Tuning a minibinder against a Xanthomonadales acyl-CoA synthetase

A glutamate projects from one of the target's helices, placing a negative charge just one turn from a nonpolar leucine and alanine. The target is an acyl-CoA synthetase from Xanthomonadales, possibly a single domain of it, and the binder is a 93-residue helical miniprotein. All structures here are models, and every effect on binding is a computed estimate that no experiment has checked.

Target sequence: MSYTSEQLAALERALATGEQRVNFGDRTVEYRSIDDLIAAIGVVRHGLEEQAIAAGTVKRRPRRVVVNTDKAT

Starting binder: SRRERLVTRWRRLARRAPNNPQIRNQLRAVRKVLRRLGLIEGEEEESELYELIVDGAYSFLRDIAREFRNSGDPIIQELVEIIDLLQEVEAAQ

Predicted structure:
């Protein structure tokens, strides 16, 4: 599954304008709630981060120093 | 305290613009983060969906503050200042 920064921008524009229909160019998605739209932003952001890690442009890091997750990086 | 000021400013702004869809959603995103930080009352949920919502809220608010930092609209400026203060409080916890 591939995510793009254009998808993230489209979601954020829709949220900022109070719309729940998001046009991704090749399709339009209607979210049932604002919370679902916010969650979709989280999904795409995580996906972009995972894609960057997989591509070797960013190394995987613990989520935050404060969280102290014991993970190999 | 910064935490008390943050919550007070957020509540005050919410009263000023209760039906503005452009700021209502930003304030809803702030509420998700405030609840996650334990600064306001609300259901504590430990689920993958809840964490995605909180992460989405952080991402959205960061981009909003960046885009509108120089807005001349006093309501938008207050929102940006609330977001900046939210980030300071989060970093201190």
């Amino acid at each position: 599954m591939s995510y793009t920064s254009e998808q993230l921008a489209a979601l954020e524009r829709a949220l900022a304008t109070g719309e729940q229909r998001v046009n991704f160019g090749d399709r339009t998605v209607e979210y049932r709630s604002i919370d679902d739209l916010i969650a979709a932003i989280g999904v795409v952001r995580h996906g972009l981060e995972e894609q960057a890690i997989a591509a070797g442009t960013v190394k995987r890091r613990p989520r935050r120093v404060v969280v102290n997750t014991d993970k190999a990086t | 305290s910064r935490r008390e000021r943050l919550v007070t400013r957020w509540r005050r702004l919410a009263r000023r613009a209760p039906n503005n869809p452009q700021i209502r959603n930003q304030l809803r995103a702030v509420r998700k983060v405030l609840r996650r930080l334990g600064l306001i009352e609300g259901e504590e949920e430990e689920s993958e969906l809840y964490e995605l919502i909180v992460d989405g809220a952080y991402s959205f608010l960061r981009d909003i503050a960046r885009e509108f930092r120089n807005s001349g609209d006093p309501i938008i400026q207050e929102l940006v200042e609330i977001i900046d203060l939210l980030q300071e409080v989060e970093a201190a916890q």

That glutamate is the target's Glu12. The binder's second helix meets target Leu15, Ile34 and Asp35, while its third runs from Glu12 and Ala16 across to Ile38, Ala39, Val43 and Arg45. Each candidate makes one mutation in the incumbent, the best design so far, and is compared with it.

The first candidate, p.Val33Met in the binder's second helix, is predicted to impair binding severely. Val33 has no stable contact with the target, yet methionine leaves the model without a reliable placement for the binder. The longer side chain may disturb the binder's own packing; the contacts offer no explanation.

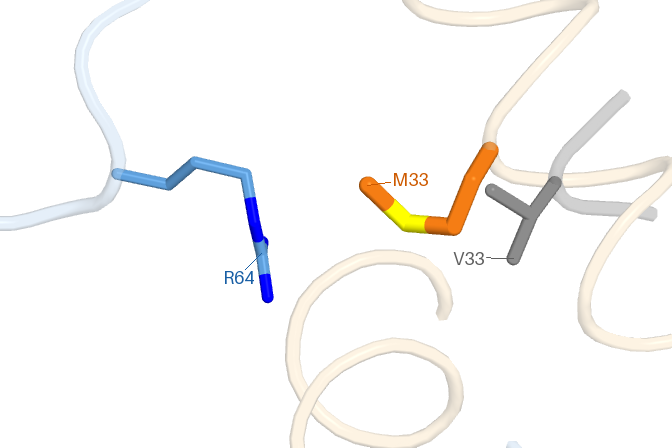
The p.Val33Met site near target Arg64, with the old side chain gray, the new one orange and target residues blue. Here and below, any dashes link polar atoms that lie close in one sampled model; the discussion ignores those that don't recur across predictions.

On the same helix, p.Asn25Trp scores far below the incumbent. Asn25 hydrogen-bonds to the backbone of target Leu15 and nestles against Leu15 and Ile34. With tryptophan, no dependable complex emerges, probably because the bulky ring cannot reproduce the fit of a small amide.

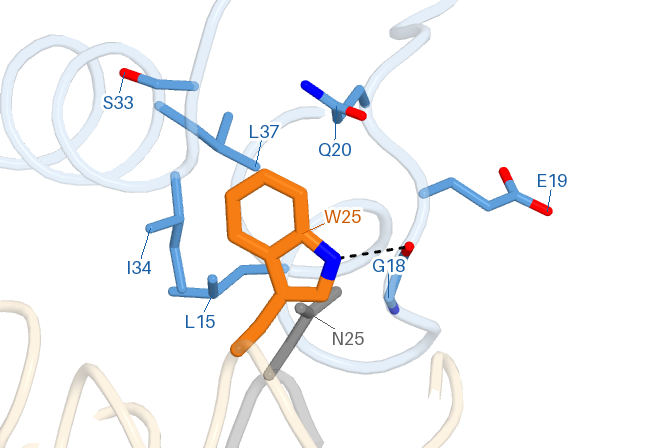
The p.Asn25Trp site with target residues including Leu15, Gly18 and Ile34.

In the third helix, p.Ile53Phe brings a large predicted loss. Ile53 rests against target Ile38 and Ala39, whereas the phenylalanine version cannot be docked with confidence. Both side chains are hydrophobic, so shape is the likely problem.

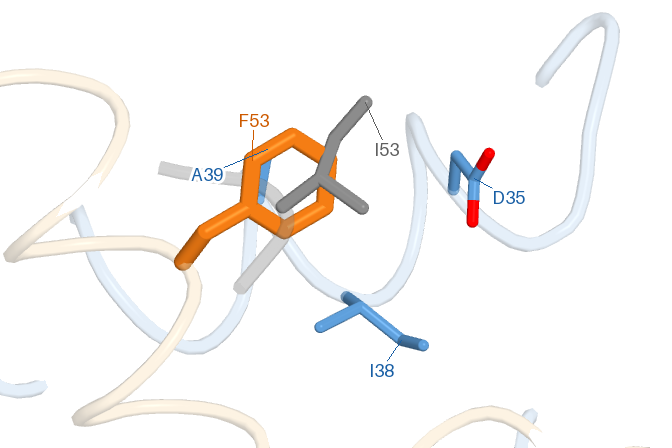
The p.Ile53Phe site with target Asp35, Ile38 and Ala39.

One position earlier, p.Leu52Tyr is predicted to improve binding. Leucine touches target Ala39 and Val43; tyrosine keeps both and extends to Gly42 and His46. Its flat ring plausibly covers more of the helix surface, where glycine leaves room. This candidate becomes the incumbent, and Tyr52 is carried forward.

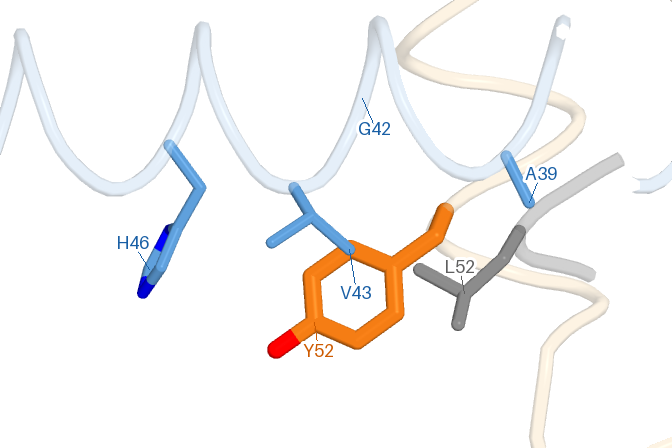
The p.Leu52Tyr site with target Ala39, Gly42, Val43 and His46.

The predicted effect of p.Ser59Ala, further along the third helix, is negative. In the incumbent, Ser59 hydrogen-bonds to target Glu12 and Arg45. Alanine still touches Arg45 but has no hydroxyl for either bond. An unfavorable approach of binder Arg62 to target Arg45 also disappears, apparently without making up the loss.

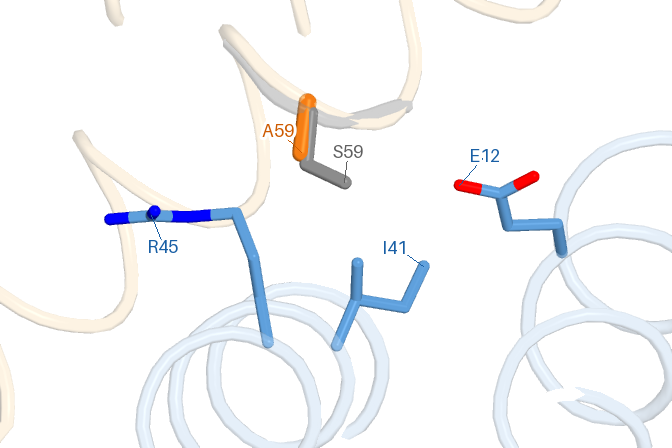
The p.Ser59Ala site with target Glu12, Ile41 and Arg45.

With p.Glu90Asp in the fourth helix, predicted binding is essentially unchanged. Glu90 only grazes target Arg64, and the shorter aspartate has no lasting contact, so this peripheral encounter seems to matter little.

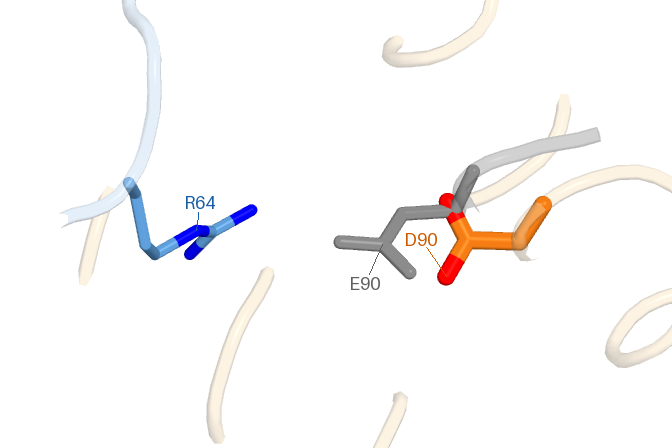
The p.Glu90Asp site with target Arg64.

Back in the second helix, p.Gln26Asn ranks worse. Gln26 brushes target Ala16, and the shorter asparagine loses that touch, while binder Gln22 settles against Ala16. Such small shifts do not clearly account for the predicted loss.

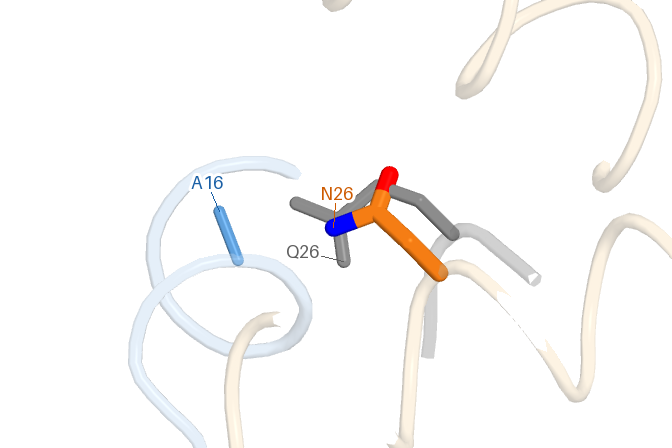
The p.Gln26Asn site with target Ala16.

A charge reversal in a binder loop, p.Glu45Arg, scores level with the incumbent. Glu45 lies near the like-charged target Asp35, and arginine removes that pairing without finding a steady partner. Elsewhere, binder Asp55 loses its salt bridge to target Arg63. The two changes may cancel, or both may be minor.

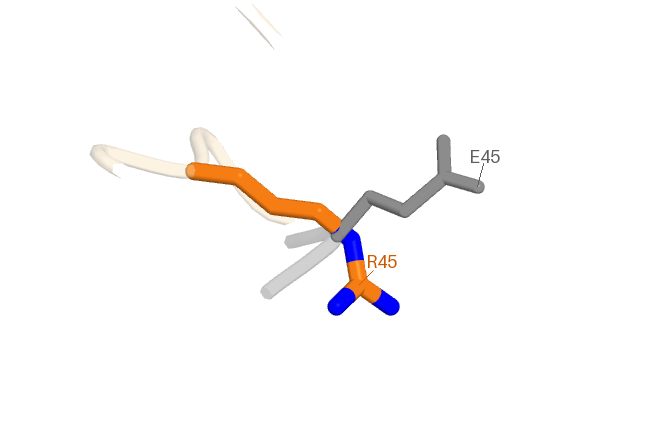
The p.Glu45Arg site, with the old binder laid onto the new pose and no target residue near enough to draw.

In the third helix, p.Phe60Trp ranks far worse. Phe60 lies against target Glu12, Leu15 and Ala16, and tryptophan touches the same residues. The contacts alone do not explain the drop, though the larger ring system may fit this patch less comfortably.

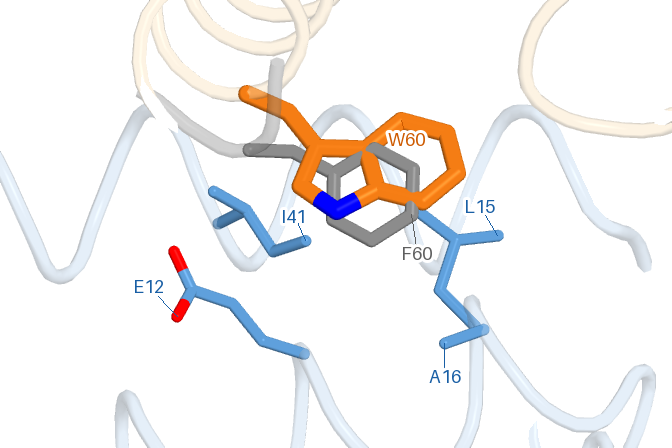
The p.Phe60Trp site with target Glu12, Leu15, Ala16 and Ile41.

A turn away, p.Ala57Val is predicted to impair binding. Like alanine, valine makes only glancing contact with target Ile38, but the binder shifts. Its Tyr52 loses target Ala39 and Val43, and its Arg31 replaces Lys32 in a salt bridge with target Asp35. The branched side chain seems to push the helix out of its seat.

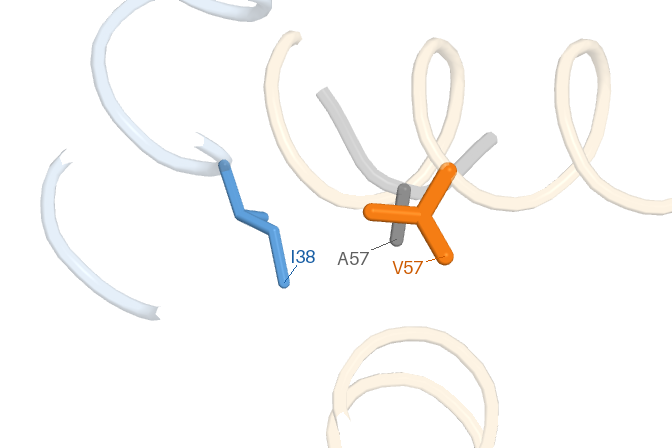
The p.Ala57Val site with target Ile38.

The conservative p.Arg36Lys, in the second helix, makes no appreciable predicted difference. Arg36 skims target Arg64, while lysine has no persistent contact. The bridge between binder Asp55 and target Arg63 again disappears, which suggests that it is dispensable.

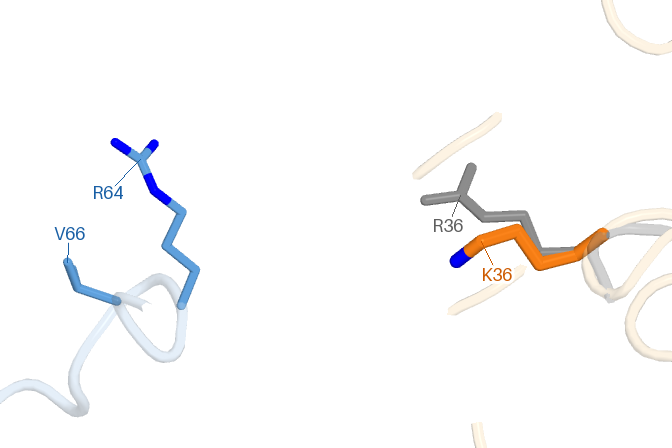
The p.Arg36Lys site with target Arg64 and Val66.

For p.Gly56Ala in the third helix, the predicted effect is strongly negative. Gly56 faces target Ile38, Ile41 and Gly42, touching them lightly, and with alanine the model finds no trustworthy arrangement. The helices probably pass too closely here to admit even a methyl group.

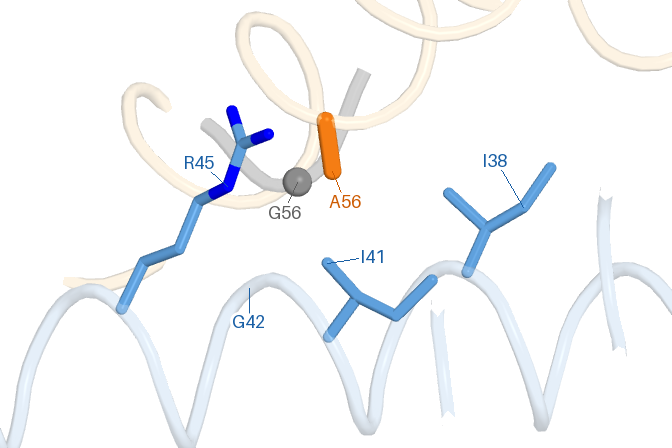
The p.Gly56Ala site with target Ile38, Ile41, Gly42 and Arg45.

Next door, p.Ala57Ile produces a large predicted loss. Isoleucine presses on target Ile38 more fully than alanine does, but the binder moves. Binder Lys32 gains target Ile38, and binder Leu49 gains Val43 and His46; meanwhile Tyr52 loses Ala39 and Val43, and Phe60 loses Glu12. Together with the valine result, this suggests that added bulk here costs more in overall fit than it earns locally.

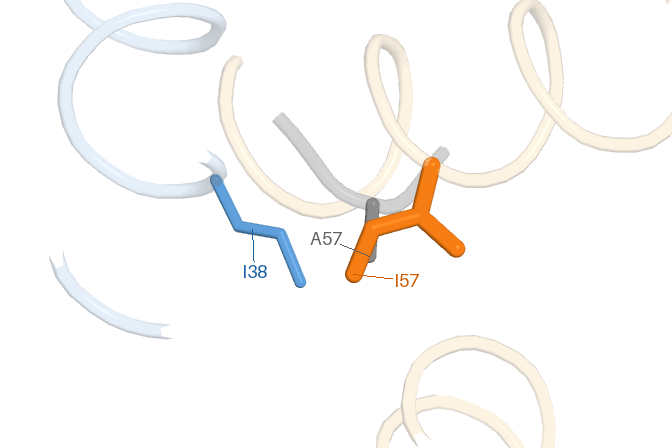
The p.Ala57Ile site with target Ile38.

In the first helix, p.Arg3Tyr scores far below the incumbent. Neither arginine nor tyrosine holds a contact with the target, so the interface does not explain this result. An effect on the binder's own fold is possible.

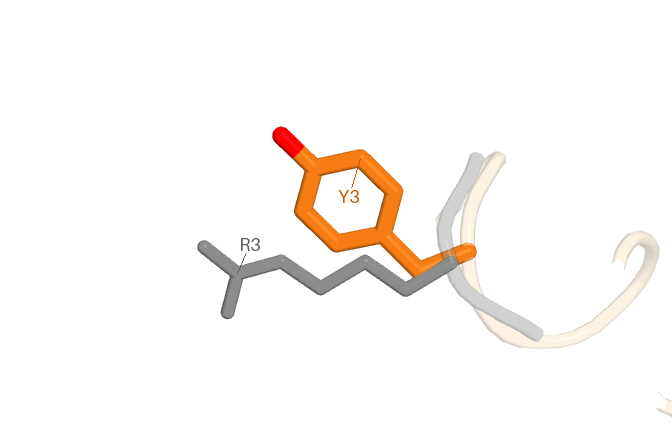
The p.Arg3Tyr site, with the old binder laid onto the new pose and no target residue within drawing range.

In the third helix, p.Asp63Tyr yields a predicted gain. Asp63 forms a salt bridge with target Arg45 but also sits against the like-charged Glu12. Tyrosine gives up the bridge and lies along Glu12 and Arg13. Relief of repulsion and a ring resting on those long side chains could both contribute. This candidate becomes the incumbent, carrying Tyr52 and Tyr63.

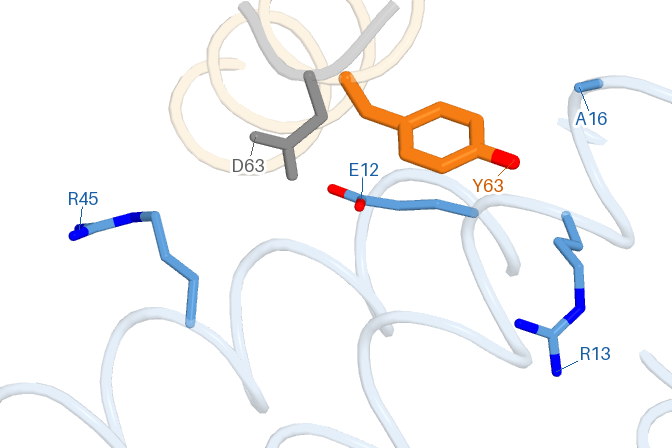
The p.Asp63Tyr site with target Glu12, Arg13, Ala16 and Arg45.

In the loop before the second helix, p.Gln22Leu ranks about the same as the incumbent. Gln22 has no steady partner in this design, and leucine only just reaches target Ala16, probably too lightly to matter. Glutamine stays.

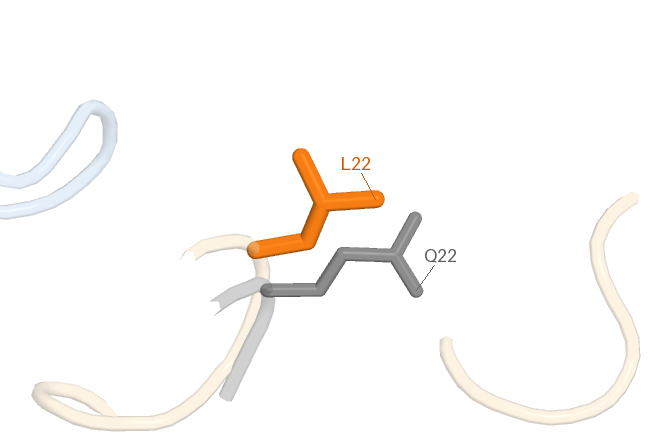
The p.Gln22Leu site, with no target residue close enough to draw.

The best design overall combines p.Leu52Tyr and p.Asp63Tyr. It ranks far better than the start in predicted binding, and its interface is modeled with confidence.

Final binder: SRRERLVTRWRRLARRAPNNPQIRNQLRAVRKVLRRLGLIEGEEEESELYEYIVDGAYSFLRYIAREFRNSGDPIIQELVEIIDLLQEVEAAQ

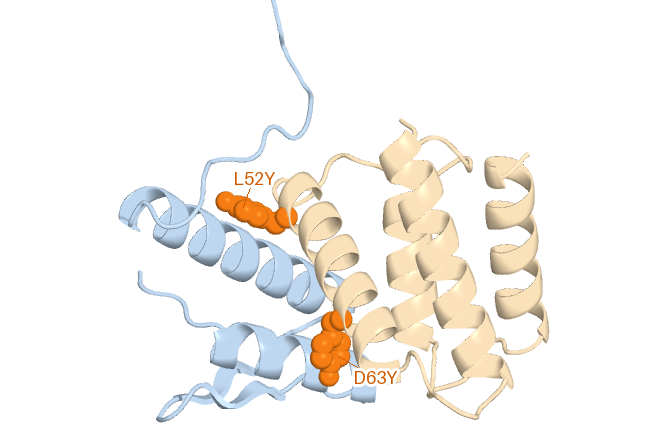
The final complex, with the target pale blue, the binder pale orange and the side chains that differ from the start as orange spheres.

Against this target, the predictions favor a closely seated third helix with a tyrosine toward each end of its contact surface. Binder Tyr52 covers target Ala39, Val43 and His46, and binder Tyr63 lies along Glu12 and Arg13, where it does better than an acid. Between them, the models prefer isoleucine at 53 beside target Ala39, glycine at 56, alanine at 57, a serine hydroxyl at 59 for Glu12, and phenylalanine at 60 against Glu12, Leu15 and Ala16.

On the second helix, they favor the compact amide of Asn25 for the backbone of target Leu15. Binder Arg28 and Lys32 supply positive charge to target Asp35, although neither position is tested by mutation.

The main thing to avoid is extra bulk at binder positions 25, 53, 56, 57 and 60. The mutations at 22, 36, 45 and 90 offer no predicted benefit, and those at 3, 26 and 33 warn that a residue with little or no target contact is not necessarily free to change.